Q: The target is a protein-tyrosine-phosphatase from Bacillota.

Target sequence: MIKVMFVCHGNICRSPMAEFIMKKLVSDCGLTDEFYIASSATSTEELGNPVYPPARSELAEHSIGCAGKTAVQLRKSDYEKYDYFIGMDTANIRNMNRIF

Starting nanobody, numbered sequentially rather than by an antibody scheme: EVQLLESGGGLVQPGGSLRLSCAASGRTFSIILMAWFRQAPGKERELVSEIVKTGTIDYADSVKGRFTISRDNSKNTLYLQMNSLKPEDTAVYYCNALSRRRGTTYDYWGQGTLVTVSS

Modelled complex:
């Protein structure tokens, strides 16, 4: 099983979009059991909030759901739990390095 | 400019069923999806289920197989059939609609309807 964590600043827009797009692609390929896919934030600003409405709308137009998602924080302990950490910009990478 | 009104909440025993309704009025032609959110005491508001104008449906894992979303386009009414209810389903349930006009996304909320699952 390959474990992937997408990371952005707030975890309400870019990283949830990446998470649910990848989940859809994996499902369409019949590989759901081969991947564990998540997303989280480098900040605390949006914790607990649902996906940003324009992002949710964009996903929905492509028949991709995001039901159940709320923003969660990237934790130092996640380093040992995931195989890949994917930032959405260079600031995400810098902030991830500070956490790990 | 879009108004949403929920109904159908109440007190029900574990294992029971409820059907929620949400009537949409106003400029409903621009609605691109409708959804049910819920918020339990002390918890985050979460997207439970949504139905896109094109017919695509999504469910949170916690309700999959127990809840069924549907929409009557002739009445602009959204439904949530909730079966096999658990105490964990206790929450205020909110109707939500997203509309799009000229590239701008607008979100609309109902007032909420309380569902209590308790013996």
């Amino acid at each position: 099983m390959i474990k992937v964590m997408f990371v952005c600043h707030g975890n309400i827009c870019r990283s949830p979009m990446a998470e649910f797009i990848m989940k859809k692609l994996v499902s369409d390929c019949g590989l759901t059991d081969e991947f564990y896919i998540a997303s989280s934030a480098t900040s605390t600003e949006e914790l607990g909030n649902p996906v940003y409405p324009p992002a949710r709308s964009e996903l929905a137009e492509h028949s991709i759901g995001c039901a159940g998602k709320t923003a969660v924080q990237l934790r130092k302990s996640d380093y040992e739990k995931y195989d890949y950490f994917i930032g959405m910009d260079t600031a995400n990478i810098r902030n991830m390095n500070r956490i790990f | 400019e879009v108004q949403l009104l929920e109904s159908g909440g109440g007190l029900v025993q574990p294992g029971g069923s409820l059907r929620l309704s949400c009537a949409a009025s106003g400029r409903t032609f621009s609605i691109i999806l409708m959804a049910w959110f819920r918020q339990a005491p002390g918890k985050e508001r979460e997207l439970v289920s949504e139905i896109v104008k094109t017919g695509t449906i999504d469910y949170a894992d916690s309700v999959k197989g127990r809840f069924t979303i549907s929409r009557d386009n002739s009445k602009n009414t959204l439904y949530l059939q909730m079966n096999s209810l658990k105490p964990e389903d206790t929450a205020v349930y909110y109707c939500n609609a997203l509309s799009r006009r000229r590239g701008t996304t607008y979100d609309y909320w109902g007032q909420g309807t309380l569902v209590t699952v308790s013996s």

A: Every structure and binding effect described here is computed, not measured.

Q: The first candidate swaps L33F, Y59F and D107G into the nanobody. Leu33 grazes target Arg56 and Ala60, Tyr59 grazes target Ala67, and Asp107 rests on target Pro53. How does it fare?

A: It ranks far worse, with no reliable binding pose predicted. Phenylalanine may crowd the target's helix, though any of the swaps could be responsible.

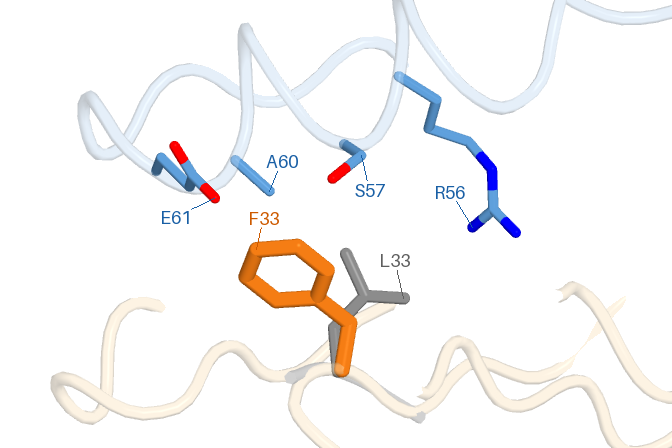
L33F on the earlier pose near Arg56 and Ala60, with the old side chain gray, the new one orange and target residues blue. Here and below, any dashes link polar atoms that lie close in one sampled model; the description keeps to bonds found in a majority of the models.

Q: What about V52L and D58S? Val52 touches target Ala60, while Asp58 lies against target Gly65 and hydrogen-bonds to the backbone of Cys66 and Ala67.

A: This ranks far better and becomes the incumbent. Leu52 reaches target Ser63 as well as Ala60, and Ser58 keeps the Gly65 contact and Ala67 bond. Binder Glu50 now bonds to the Cys66 backbone, and Thr54 to Ser63. Longer leucine and smaller, uncharged serine may together seat CDR2 more snugly.

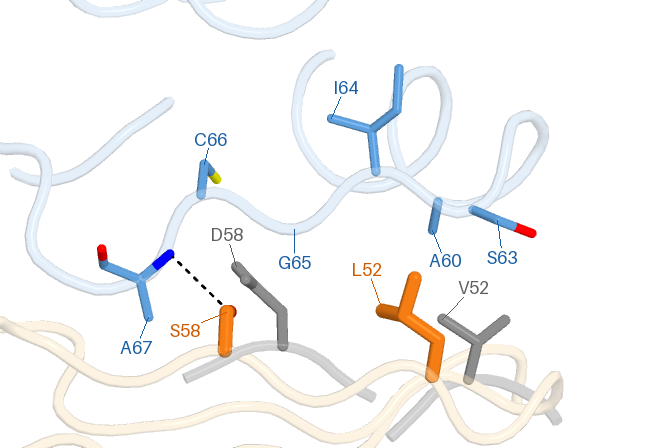
D58S and V52L beside target Ala60 and Ser63 through Ala67.

Q: Next come L98Y, T105F and D107Y in CDR3. All three old residues touch target Pro53. Leu98 also meets Arg56 and Ser57, while Thr105 meets Pro54 and hydrogen-bonds to Ser57.

A: The candidate ranks far worse and lacks a dependable pose. Aromatic rings can stack on proline, but three may overcrowd this helix, and phenylalanine cannot make threonine's hydrogen bond.

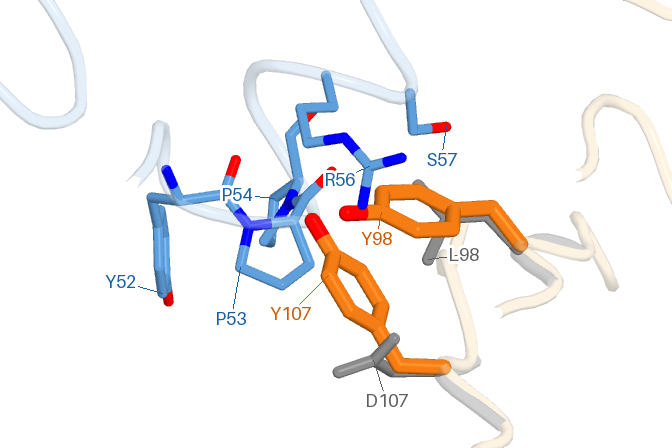
L98Y and D107Y on the earlier pose near target Pro53, Arg56 and Ser57.

Q: And I32V with L33A in CDR1? Ile32 rests on target Ser57, and Leu33 skims Arg56 and Ala60.

A: The pair ranks better and is carried forward. Both new residues touch the helix only lightly, while binder Leu98 loses target Pro53 and binder Arg100 loses its bond to Ser57. The contacts don't explain the gain, though smaller side chains might ease crowding.

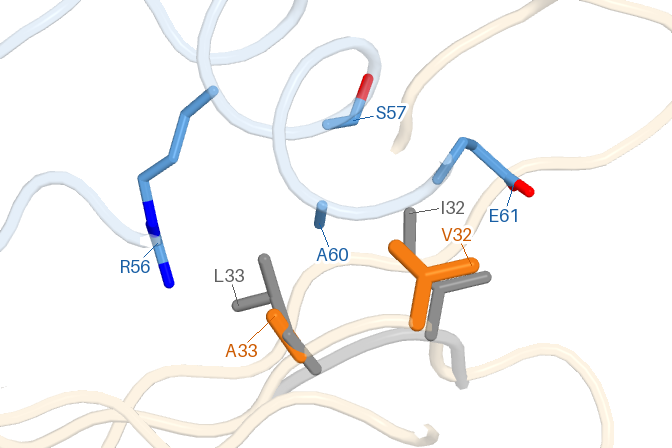
I32V and L33A facing target Arg56, Ser57, Ala60 and Glu61.

Q: How about A35T and S58F? Ala35 brushes target Arg56, and Ser58 sits against Gly65, bonded to the Ala67 backbone.

A: They rank far worse, leaving the pose uncertain. Phenylalanine gives up that bond and may be too bulky for the target's loop, though Thr35 could also interfere.

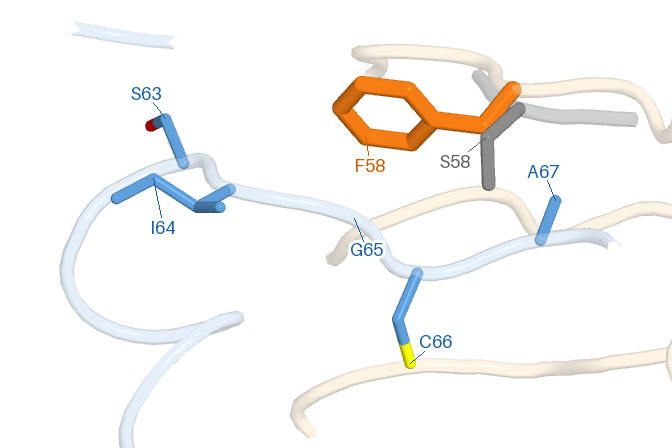
S58F beside target Gly65, Cys66 and Ala67.

Q: What of Y59F and T105D? Tyr59 grazes target Ala67, while Thr105 lies across Pro53, Pro54 and Ser57, bonding to the serine.

A: No trustworthy pose emerges, and the candidate ranks far worse. Charged aspartate probably suits the nonpolar prolines poorly, but the lost tyrosine hydroxyl may matter too.

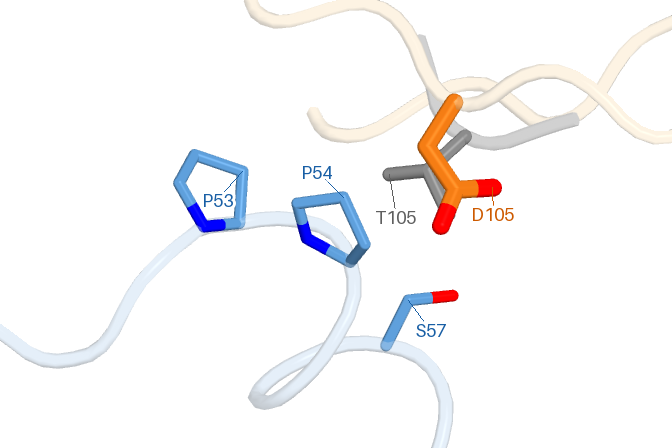
T105D beside target Pro53, Pro54 and Ser57.

Q: Consider E50N, N96F and R100Q. Glu50 forms a salt bridge with target Arg56 and bonds to the Cys66 backbone. Asn96 hydrogen-bonds to Arg56, and Arg100 pairs with target Glu58 and touches Glu61.

A: The result ranks far worse, without a settled pose. Removing two charge pairs and a hydrogen-bonding amide likely leaves the target's charged helix short of partners.

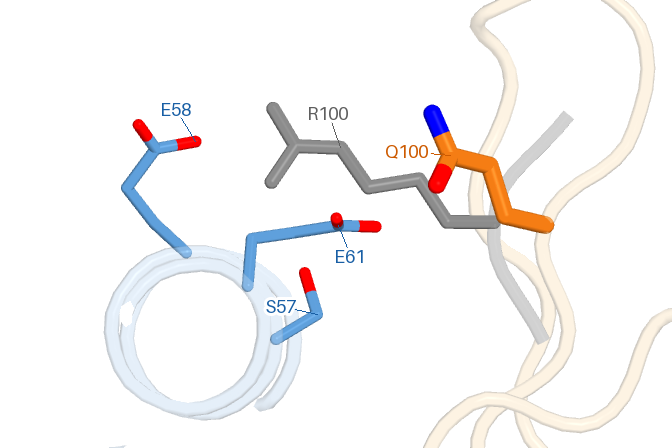
R100Q on the earlier pose near target Ser57, Glu58 and Glu61.

Q: What happens with S58Y and L98N? Ser58 contacts target Gly65 and Ala67, and Leu98 leans on Arg56 and Ser57.

A: This ranks far worse, and its placement is unclear. Tyrosine may crowd the loop, while asparagine offers less nonpolar surface to the arginine's carbon chain.

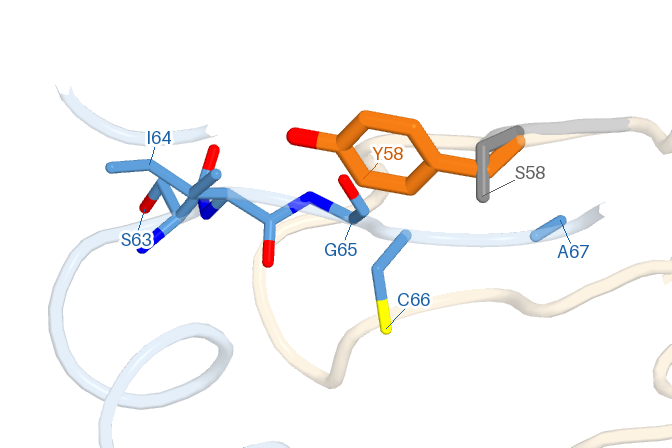
S58Y on the earlier pose near target Gly65, Cys66 and Ala67.

Q: Then L52N and Y59I? Leu52 now nestles against target Ala60, Ser63 and Ile64, and Tyr59 skims Ala67.

A: The incumbent stays, as this ranks far worse with no credible pose. Polar asparagine seems ill suited to that largely nonpolar patch, although its effect cannot be separated from Ile59's.

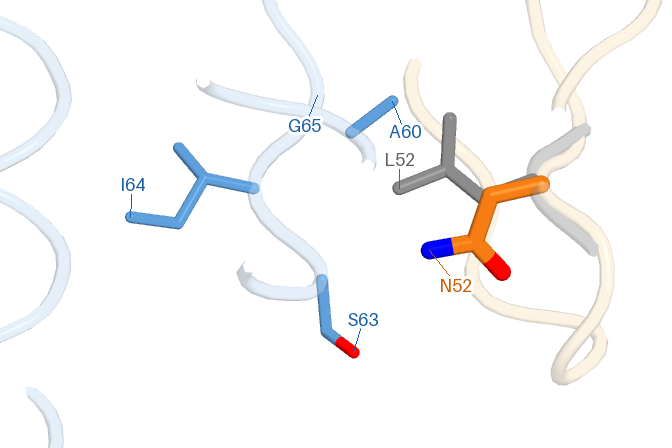
L52N on the earlier pose near target Ala60, Ser63 and Ile64.

Q: And A33T with D107M? Ala33 lightly touches target Arg56 and Ala60, and Asp107 rests on Pro53.

A: They rank far worse. Thr33 presses on Ala60 and Met107 keeps the Pro53 contact, but binder Thr105 loses its own. Methionine may displace that neighbour, though so small a change hardly explains the drop.

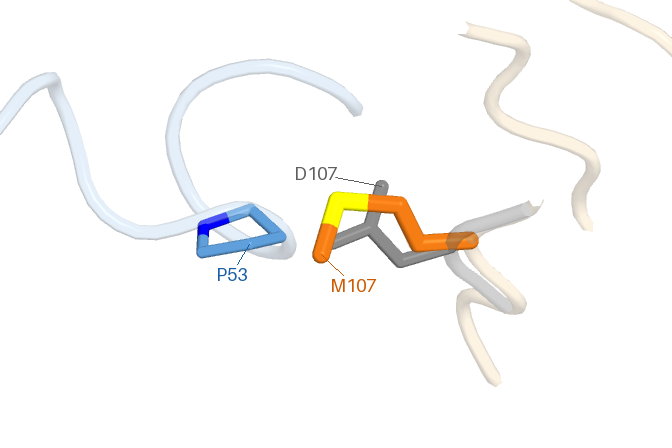
D107M beside target Pro53.

Q: What about E50P, T54V and S58I? Glu50 holds target Arg56 and the Cys66 backbone, Thr54 bonds to Ser63, and Ser58 to the Ala67 backbone.

A: The trio ranks far worse and cannot be placed reliably. None of the new side chains can hydrogen-bond, and proline may also distort the binder's strand.

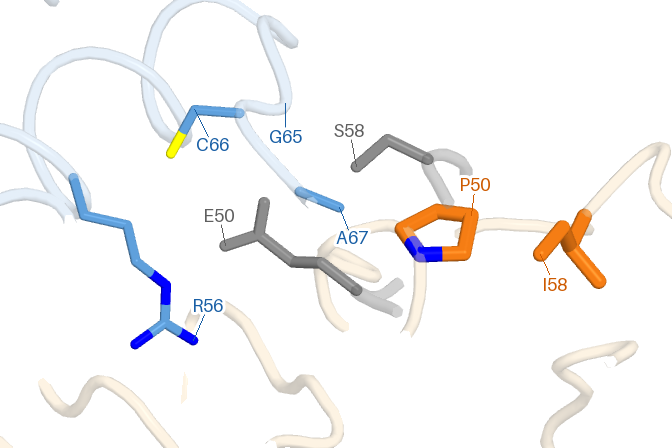
E50P and S58I on the earlier pose near target Arg56 and Gly65 through Ala67.

Q: How do E50I and Y59R fare? Glu50 bridges target Arg56 and Cys66, while Tyr59 only brushes Ala67.

A: They rank far worse, with the pose in doubt. Losing the negative partner of Arg56 is a plausible cause, but every candidate so far that replaces Tyr59 also drops.

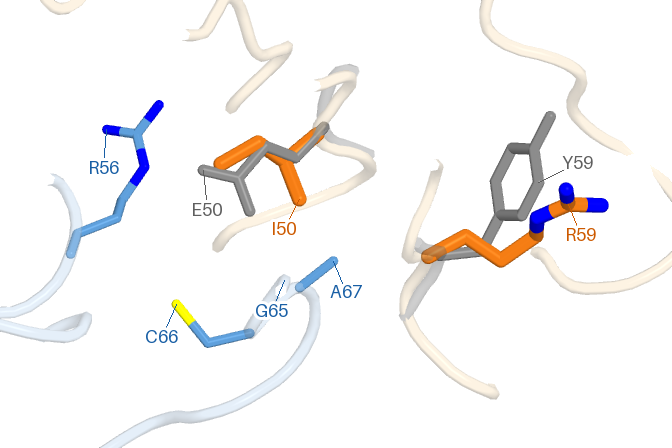
E50I and Y59R on the earlier pose near target Arg56, Cys66 and Ala67.

Q: Now take M34T, T54S and S58G. Met34 has no lasting target contact. Thr54 touches and bonds to target Ser63, and Ser58 meets Gly65 and bonds to Ala67.

A: This ranks better, making it the new incumbent. Thr34 brushes Arg56, Ser54 keeps the Ser63 bond, and Gly58 merely grazes Ala67. Binder Glu50 gains the Gly65 contact and Ala67 backbone bond, and binder Leu47 reaches Arg56. Glycine may make room for Glu50, though no swap is isolated.

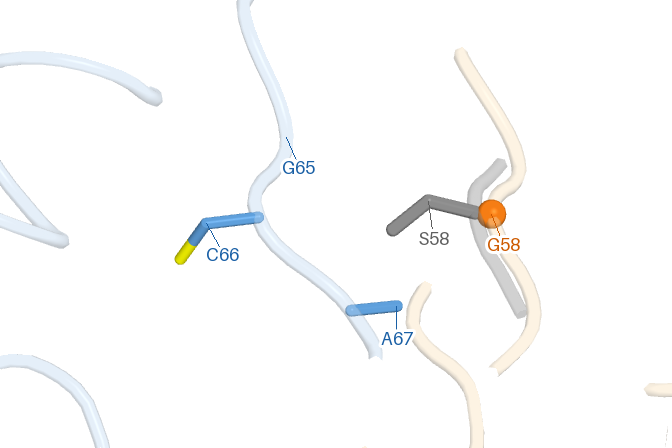
S58G beside target Gly65, Cys66 and Ala67.

Q: What of G58M and T105N? Gly58 skims target Ala67, and Thr105 covers Pro53 and Pro54 while bonding to Ser57.

A: The candidate ranks far worse. Met58 touches target Phe20, Gly65, Cys66 and Ala67, while Asn105 keeps the Ser57 bond but loses both prolines. Lost proline packing or crowding at 58 may outweigh the added contacts.

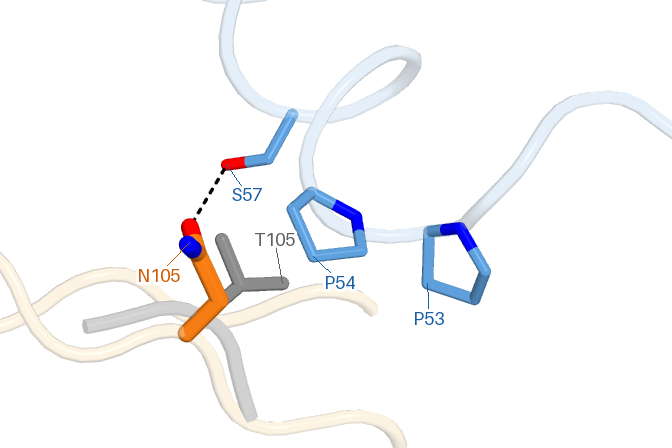
T105N beside target Pro53, Pro54 and Ser57.

Q: And G58L with L98V? Gly58 grazes target Ala67, and Leu98 lies against Arg56 and Ser57.

A: With no convincing pose, it ranks far worse. Leucine may take space Glu50 uses, and valine may fall short of the helix.

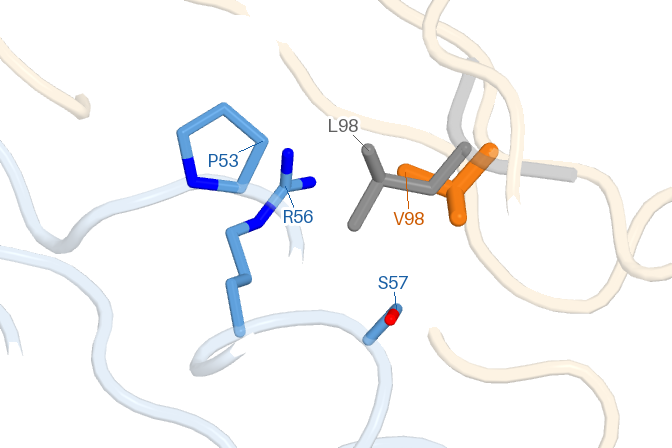
L98V on the earlier pose near target Pro53, Arg56 and Ser57.

Q: How about V32I, T56R and G58Y? The old contacts are all faint: Val32 with target Ser57, Ala60 and Glu61, Thr56 with Ser63, and Gly58 with Ala67.

A: This ranks far worse and yields no reliable pose. All three swaps add bulk, perhaps holding the surfaces apart.

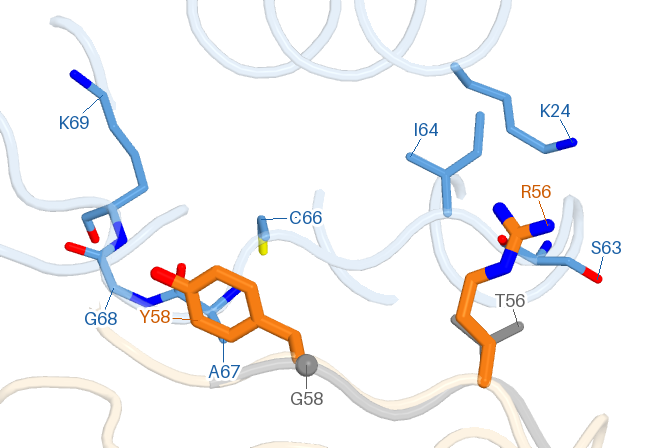
G58Y and T56R on the earlier pose near target Ser63, Ala67 and Lys69.

Q: Which design leads overall?

A: The incumbent carrying I32V, L33A, M34T, V52L, T54S and D58G ranks far better than the start, with a confidently predicted interface.

Its sequence: EVQLLESGGGLVQPGGSLRLSCAASGRTFSIVATAWFRQAPGKERELVSEILKSGTIGYADSVKGRFTISRDNSKNTLYLQMNSLKPEDTAVYYCNALSRRRGTTYDYWGQGTLVTVSS

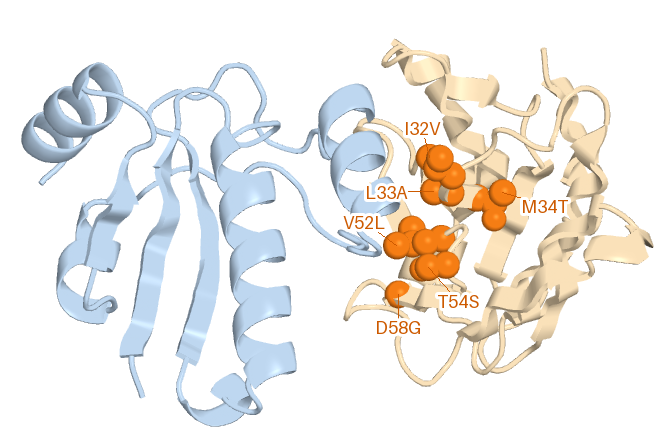
The whole complex, with the target pale blue, the binder pale orange and side chains differing from the start as orange spheres.

Q: What does this target want from a binder?

A: The predictions favor surrounding target Arg56 with an acid at binder position 50, a hydrogen-bonding amide at 96, and nonpolar Phe37, Leu47 and Leu98. Binder Glu50 and the backbone of Leu47 also hydrogen-bond to the target's backbone from Cys66 to Gly68, while binder Glu44 meets target Gly48 and Asn49.

Along the helix, they favor binder Arg100 opposite target Glu58, Thr105 against the two prolines and Ser57, and Asp107 beside Pro53. At the helix's end, Leu52 covers target Ala60 and Ile64, and a small hydroxyl side chain at 54 reaches Ser63.

They also favor small residues at binder positions 32, 33 and especially 58. Avoid bulk at 58, aromatic crowding in CDR3, and replacing Glu50, Leu98 or Tyr59. Since the swaps always come in groups, each single-position preference remains an inference.